The starting design was a 122-residue nanobody against a putative ATP-dependent zinc protease domain-containing protein from Thiomicrospira. All structures and outcomes described here were predicted by computation, and none was checked in the laboratory.

Target: MTNKCVPTLPVLPSVGWRERIIFPSLNNAKLIAKVDTGARSSALHVQNLAVVEQGGQRCVSFQLPKELFAHQVLSTHEAHQFTLPLIAQRTIKNSGGQQQQRCVVDLPILLGEYHYTIEVTLTCRQAMKYPMLLGRTAIRGRFLVDVATSFQLSH

Starting nanobody: EVQLQASGGGFVQPGGSLRLSCAASGSTSGIYAIGWFRQAPGKEREFVSAIFLRVPNASYYADSVKGRFTISRDNSKNTVYLQMNSLRAEDTATYYCAPGREGQPLSEFPYWGQGTQVTVSS

The two are predicted to dock like this:
Amino acid sequence: MTNKCVPTLPVLPSVGWRERIIFPSLNNAKLIAKVDTGARSSALHVQNLAVVEQGGQRCVSFQLPKELFAHQVLSTHEAHQFTLPLIAQRTIKNSGGQQQQRCVVDLPILLGEYHYTIEVTLTCRQAMKYPMLLGRTAIRGRFLVDVATSFQLSH
Amino acid sequence: EVQLQASGGGFVQPGGSLRLSCAASGSTSGIYAIGWFRQAPGKEREFVSAIFLRVPNASYYADSVKGRFTISRDNSKNTVYLQMNSLRAEDTATYYCAPGREGQPLSEFPYWGQGTQVTVSS
């Protein structure tokens, strides 16, 4: 007697190993994110990261480079400053086994036509080729990853 | 469960303005976004704009309307507005508002009712 368990997942759309992401809450910043199946959590590299308090609530303050707003003519030639509620601080283990404390925020994203909120760990490091990494929690249950393509859902 | 009703359409000359309303009745729990869509005769439904209900100042626009249309929400009246400025003949369509659940693609937002007609003509 075979297990007649119905498949628990529908046919999922695919993402390429990299996609363009838009952040509606960050003045529609647009960037290329790499899918990182080796990471549980998504990460976004930012500038001038600081923990601050606003109205009794802990927040993180940061900037994004102006290149992420180049698609917005005239209004986005400067880096943009943002302040978001701090959701959590996490210990993150990199591929070399080092542990670091990271600031976690919730960010709505647009990936093609798909809109949803992901948890994102903010880091302030040297410039990276892909400033955004999409971890498993941003992908699981929503997309398959086609490692042979780029920009499957995004332009 | 939520019901959305679009209203505020009308006739306007090119360059004119209209403000559409999307009134919500019932519970908005479980709604991630409210979107505006339009459909002209003989054309496919087109996304216009969306506002994300759980994050302040989060809105998105189709390229064809950026800079001319502004989506906003009045929480006290449970209503989402679409301010349409600098209207053009190609904006002529029936406009609908629809609720979206998290992860739902924009093309699959369900909408109900007849929408509201916007006609831009000399």
């Amino acid at each position: 007697m075979t297990n007649k368990c119905v498949p628990t997942l529908p046919v999922l759309p695919s993402v390429g190993w990299r996609e363009r992401i838009i952040f509606p809450s960050l003045n529609n910043a647009k960037l290329i994110a790499k899918v990182d199946t080796g990471a549980r959590s998504s990460a976004l590299h930012v500038q001038n990261l600081a923990v601050v308090e606003q109205g009794g609530q802990r927040c993180v303050s940061f900037q994004l480079p102006k290149e992420l707003f180049a698609h917005q003519v005239l209004s986005t030639h400067e880096a943009h400053q943002f302040t978001l509620p701090l959701i959590a601080q996490r210990t993150i283990k990199n591929s070399g086994g080092q542990q670091q404390q990271r600031c976690v925020v919730d960010l709505p994203i647009l990936l093609g036509e798909y809109h949803y909120t992901i948890e994102v760990t903010l880091t302030c490091r040297q410039a990276m080729k892909y400033p955004m990494l999409l971890g498993r929690t941003a992908i699981r249950g929503r997309f398959l990853v086609d490692v042979a393509t780029s920009f499957q859902l995004s332009h | 469960e939520v019901q959305l009703q679009a209203s505020g359409g009308g006739f306007v000359q090119p360059g004119g303005s209209l403000r559409l309303s999307c009134a919500a009745s019932g519970s908005t729990s479980g709604i991630y976004a409210i979107g505006w869509f339009r459909q002209a005769p003989g054309k496919e439904r087109e996304f216009v704009s969306a506002i994300f209900l759980r994050v302040p100042n989060a809105s998105y626009y189709a390229d064809s309307v950026k800079g001319r249309f502004t989506i906003s929400r009045d929480n006290s009246k449970n209503t989402v507005y679409l301010q349409m400025n600098s209207l053009r003949a190609e904006d002529t369509a029936t406009y609908y508002c629809a609720p979206g659940r998290e992860g739902q693609p924009l093309s699959e937002f369900p909408y109900w009712g007849q929408g509201t007609q916007v006609t831009v003509s000399s």

Residues are numbered sequentially along each chain, without an antibody scheme. The binder's CDR3 ran along target residues Glu113 to Thr117, largely through backbone hydrogen bonds, and Tyr32 of CDR1 met the same stretch. CDR2 and framework Tyr60 covered a neighbouring, mostly nonpolar patch around target Ile22, Pro24, Pro108 and Leu110.

The first step was p.Ser107Asn in CDR3, where serine hydrogen-bonded to target Glu113 through both backbone and side chain. The variant was expected to be a much weaker binder. It could not be placed reliably on the target, perhaps because the longer amide could not reproduce the hydroxyl's geometry.

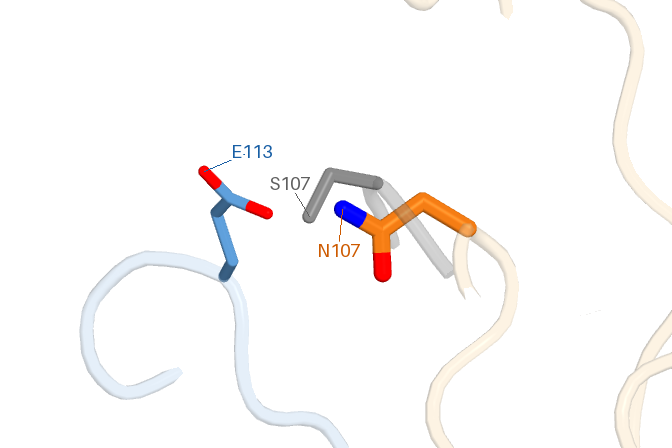
The p.Ser107Asn variant laid onto the earlier pose beside target Glu113, with the old side chain gray, the new one orange and target residues blue. Dashes in these pictures mark polar contacts in a single prediction; the description keeps to bonds found in a majority of the models.

Next, p.Ser59Thr in CDR2 was paired with p.Gly103Tyr in CDR3. The old residues made backbone hydrogen bonds to target Asn28 and His115, respectively. A much weaker binder was predicted. Both bonds survived and Tyr103 added packing against target Tyr116 and Arg142, so the contacts did not explain the loss.

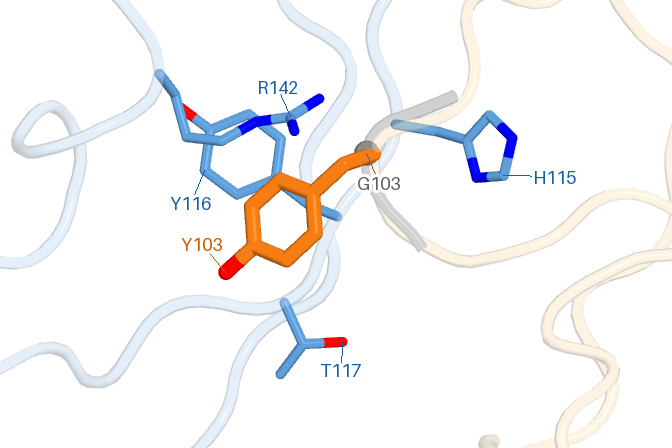
The p.Gly103Tyr substitution with target His115, Tyr116, Thr117 and Arg142.

Step three combined p.Phe52Trp in CDR2 with p.Gly103Phe. Phe52 had rested on target Pro24, Leu110 and His115, while Gly103 offered only its backbone bond. This design was expected to be a stronger binder and became the current lead. Trp52 retained the Pro24 and His115 contacts. Phe103 kept the backbone bond and nestled against target Tyr114, Tyr116, Arg142 and Phe143, plausibly burying surface that glycine left open, although this step could not apportion the credit.

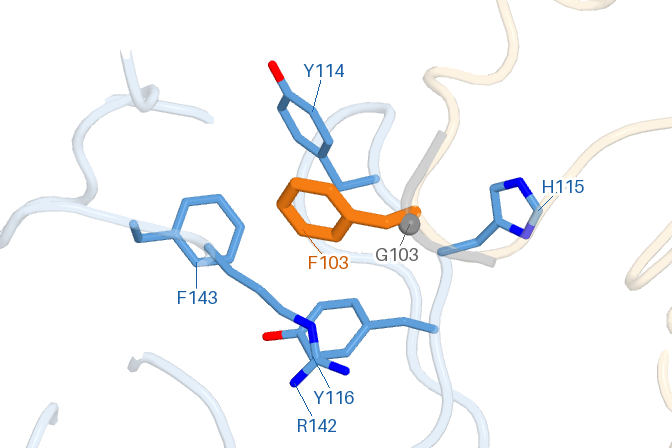
The p.Gly103Phe substitution with target Tyr114, His115, Tyr116, Arg142 and Phe143.

In CDR3, p.Leu106Phe replaced a leucine that lay against target Leu110 and His115 and shared a backbone-to-backbone bond with Glu113. The result was expected to bind far more weakly. Phenylalanine touched the same residues, but its backbone no longer paired with that of Glu113, suggesting that the larger ring disturbed the loop's alignment.

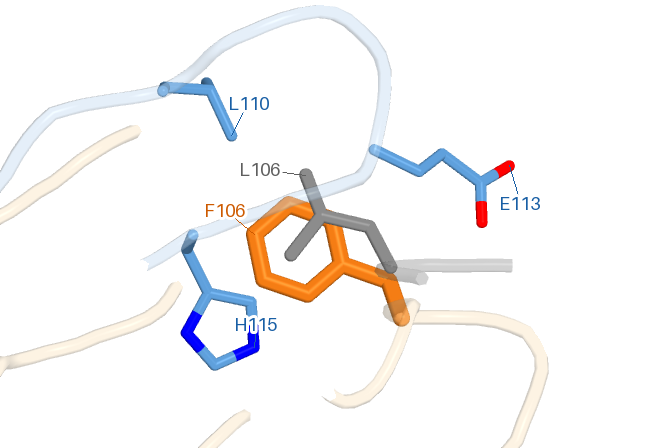
The p.Leu106Phe substitution with target Leu110, Glu113 and His115.

The fifth step, p.Val55Thr, altered a CDR2 residue resting on target Pro108. The prediction was a stronger binder, and Thr55 was carried forward. The same contact remained, leaving the gain unexplained, though a similarly shaped but more polar side chain may have suited a partly exposed site.

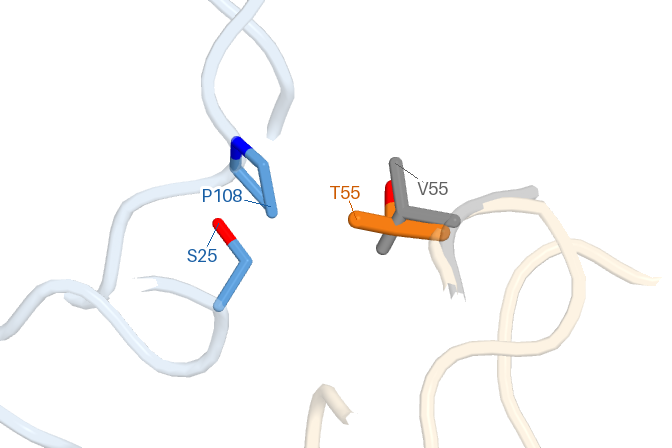
The p.Val55Thr substitution with target Ser25 and Pro108.

Then came p.Tyr32Pro with p.Ser59Thr. Tyr32 had packed against target His115 and Tyr116 and hydrogen-bonded to Thr117, while Ser59 bonded to target Asn28. Together they were expected to give a much weaker binder. Pro32 made no lasting contact, Thr59 only grazed target Pro24, and other CDR2 contacts rearranged. Losing tyrosine's ring and hydrogen bonds was a likely cause, but Thr59 had now appeared in two poorly ranked variants.

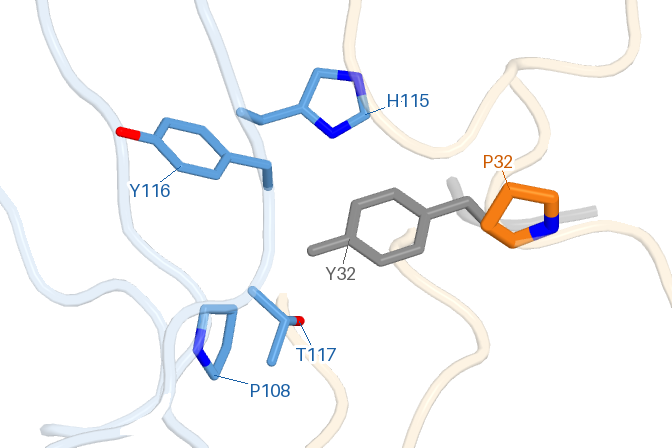
The p.Tyr32Pro substitution with target Pro108, His115, Tyr116 and Thr117.

Step seven was the reversion p.Phe103Gly, at the ring lying among target Tyr114, Tyr116, Arg142 and Phe143. Predicted binding became much weaker. Only the backbone bond to target His115 remained. Because nothing else was substituted, this isolated the value of the phenylalanine side chain, most likely through its packing.

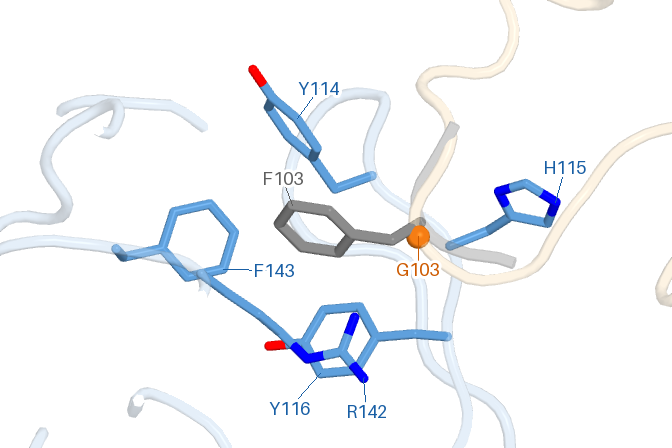
The p.Phe103Gly substitution with target Tyr114, His115, Tyr116, Arg142 and Phe143.

The following step joined p.Asn57Thr in CDR2 to p.Glu102Ser in CDR3. Asn57 only brushed target Pro24 and Ser25, whereas Glu102 packed against target Tyr116 and hydrogen-bonded to the Thr117 backbone. This variant was expected to be a far weaker binder. No dependable pose emerged. Serine may have been too short to replace glutamate, though Thr57 could also have contributed.

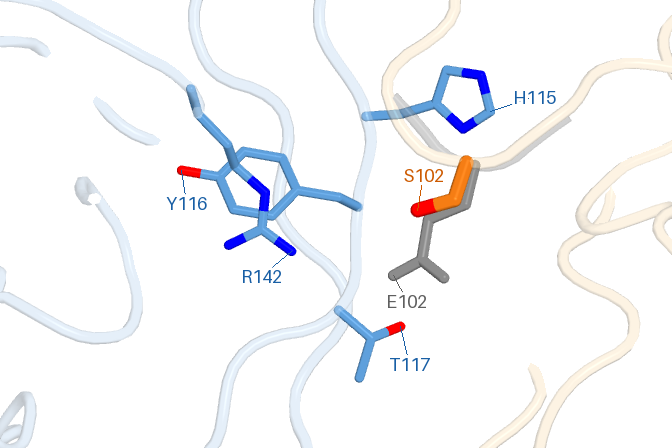
The p.Glu102Ser substitution with target His115, Tyr116, Thr117 and Arg142.

In step nine, p.Glu102Ala accompanied p.Ser107Asn, changing the residues bonded to target Thr117 and Glu113. Much weaker binding was again expected, and the placement was uncertain. Asn107 had been damaging alone, so little could be inferred about alanine.

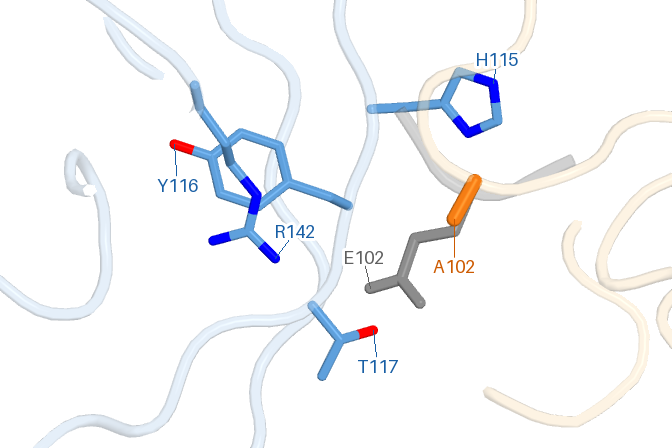
The p.Glu102Ala substitution laid onto the earlier pose, with target His115, Tyr116, Thr117 and Arg142.

Step ten introduced p.Ala58Thr in CDR2 and p.Pro105Ile in CDR3. Ala58 sat against target Pro24 and Ser25, and Pro105 against target Tyr114. The pair was predicted to make a far weaker binder, with no convincing pose. Either branched side chain might have crowded its site, and their effects could not be separated.

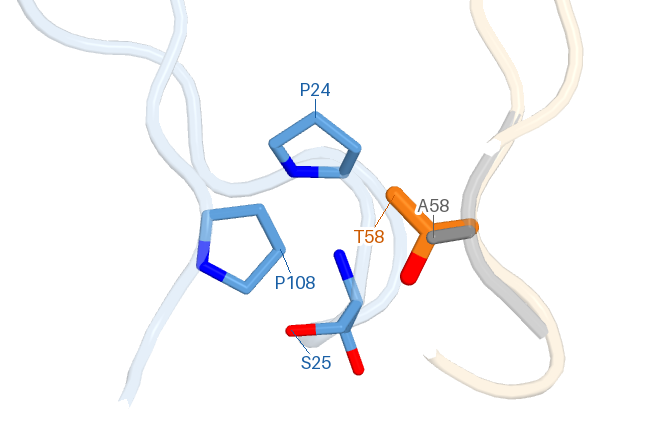
The p.Ala58Thr substitution laid onto the earlier pose, with target Pro24, Ser25 and Pro108.

A single substitution, p.Glu102Ile, revisited the glutamate touching target Tyr116 and Thr117. It was expected to yield a much weaker binder. The complex could not be modelled with confidence. Isoleucine offers nonpolar bulk but no hydrogen-bonding group, so glutamate's polar tip probably mattered as well as its packing.

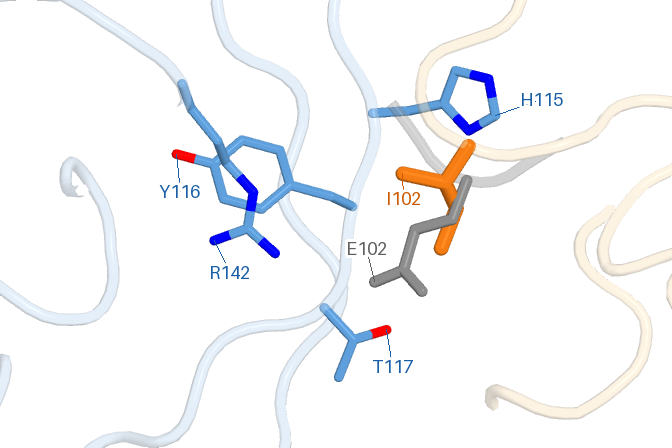
The p.Glu102Ile variant laid onto the earlier pose, with target His115, Tyr116, Thr117 and Arg142.

Step twelve changed that glutamate through p.Glu102Arg, alongside p.Arg101Pro, whose arginine made a backbone hydrogen bond to target His115. The expectation was a far weaker binder. The pose shifted: Pro101 had no persistent contact, Arg102 merely skimmed target Val11, and binder Tyr32 lost contacts with target His115 to Thr117. Charge reversal or proline's backbone constraint could have displaced the loop.

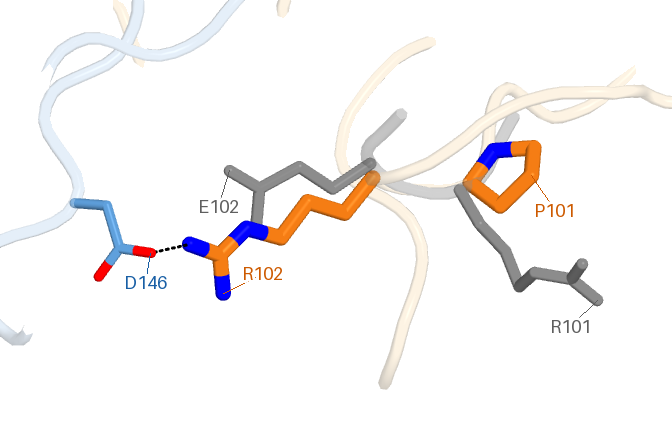
The p.Glu102Arg and p.Arg101Pro substitutions, with the old binder laid onto the new pose and target Asp146 drawn.

Next were p.Ala33Thr in CDR1 and p.Pro105Lys. Ala33 scarcely reached target His115, and Pro105 leaned on target Tyr114. This combination was expected to be a stronger binder and became the current lead. Thr33 both packed against and hydrogen-bonded to His115, Lys105 touched Glu113 as well as Tyr114, and binder Tyr32 gained a bond to the target Tyr116 backbone. The added bonds, or a positive charge near Glu113, may have helped, but neither substitution was tested alone.

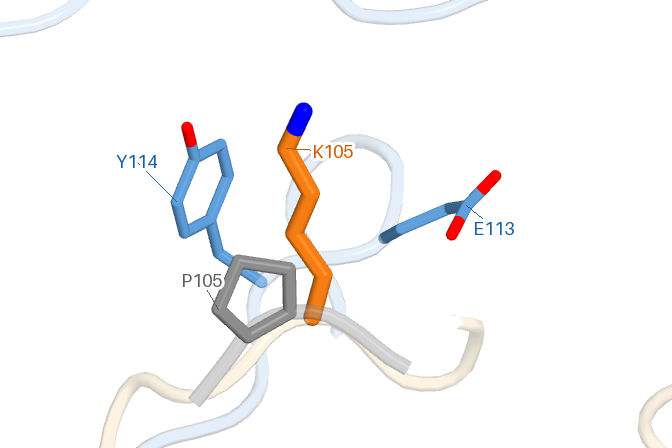
The p.Pro105Lys substitution with target Glu113 and Tyr114.

Step fourteen made p.Tyr32Trp and p.Thr33Arg, at the CDR1 residues that together held target His115 to Thr117. A much weaker binder was expected. Arg33 still packed against His115 and bonded to its backbone, but Trp32 hardly reached Thr117. Binder Glu102 lost its contacts and Phe103 its backbone bond, suggesting that the added bulk pushed CDR3 out of place.

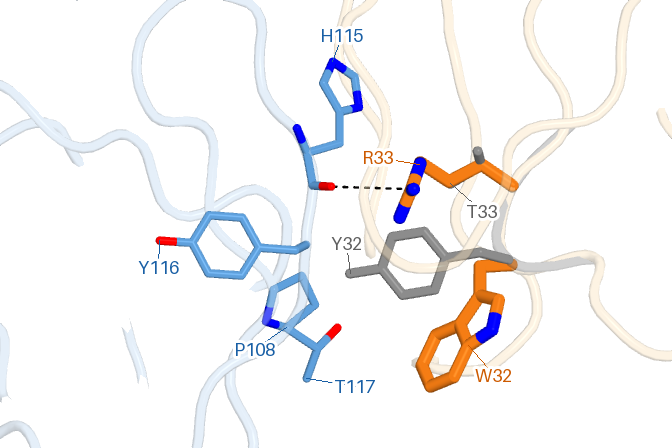
The p.Tyr32Trp and p.Thr33Arg substitutions with target Pro108, His115, Tyr116 and Thr117.

Then p.Ala58Val was combined with p.Arg101Ser. Ala58 lay against target Pro24 and Ser25, and Arg101 now only lightly touched target His115. The variant was expected to bind far more weakly. Val58 added a contact with target Pro108, but Ser101 made no stable contact and binder Tyr32 lost its hold on His115 and Tyr116. Arginine may have supported the neighbouring loops, or valine may have tilted the binder.

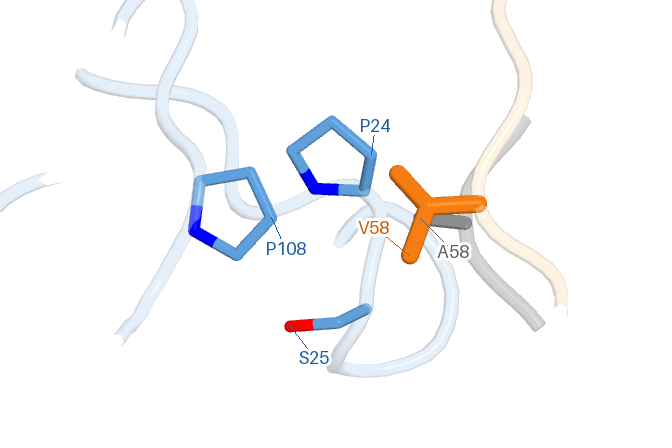
The p.Ala58Val substitution with target Pro24, Ser25 and Pro108.

Step sixteen paired p.Phe103Tyr with p.Gln104Ser. Phe103 occupied the site lined by target Tyr114, Tyr116, Arg142 and Phe143, and Gln104 bonded to target His115 through its backbone. Predicted binding was about unchanged, and the current lead stayed. Tyr103 preserved the packing and added a bond to the Arg142 backbone, while Ser104 maintained backbone bonding to His115. Either ring therefore seemed acceptable, casting further suspicion on Thr59 in step two, although the background differed.

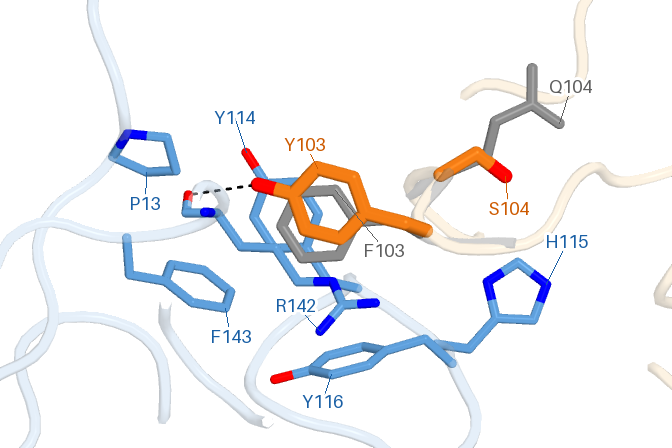
The p.Phe103Tyr and p.Gln104Ser substitutions with target Pro13, Tyr114, His115, Tyr116, Arg142 and Phe143.

The best design overall came from step thirteen and carried p.Ala33Thr, p.Phe52Trp, p.Val55Thr, p.Gly103Phe and p.Pro105Lys. Its interface was modelled with confidence, and it was expected to be a far stronger binder than the start.

Final nanobody: EVQLQASGGGFVQPGGSLRLSCAASGSTSGIYTIGWFRQAPGKEREFVSAIWLRTPNASYYADSVKGRFTISRDNSKNTVYLQMNSLRAEDTATYYCAPGREFQKLSEFPYWGQGTQVTVSS

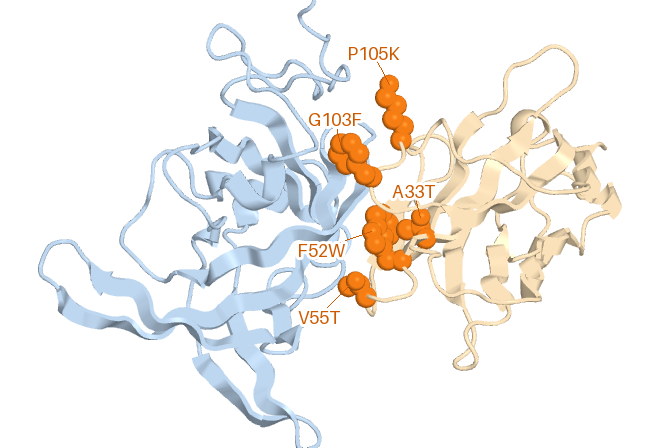
The whole final complex, with the target pale blue, the binder pale orange and side chains differing from the start as orange spheres.

The predictions favored a binder that kept its CDR3 backbone bonded along target Glu113 to His115 and placed an aromatic ring at position 103, among target Tyr114, Tyr116, Arg142 and Phe143. They also favored Glu102 reaching the target Thr117 backbone, leucine at 106, the small hydroxyl of Ser107 at target Glu113, and threonine at 55 beside target Pro108. Tyr32 spanned target His115 to Thr117, while Trp52, Thr33 and Lys105 had support only in combination.

The clearest things to avoid were glycine at 103, isoleucine at 102, phenylalanine at 106 and asparagine at 107. Replacing Tyr32 or Arg101, or adding branched side chains at 58 or 59, also accompanied large predicted losses, though always beside another substitution. Extra bulk was favored where it filled an open site and left the existing hydrogen bonds intact.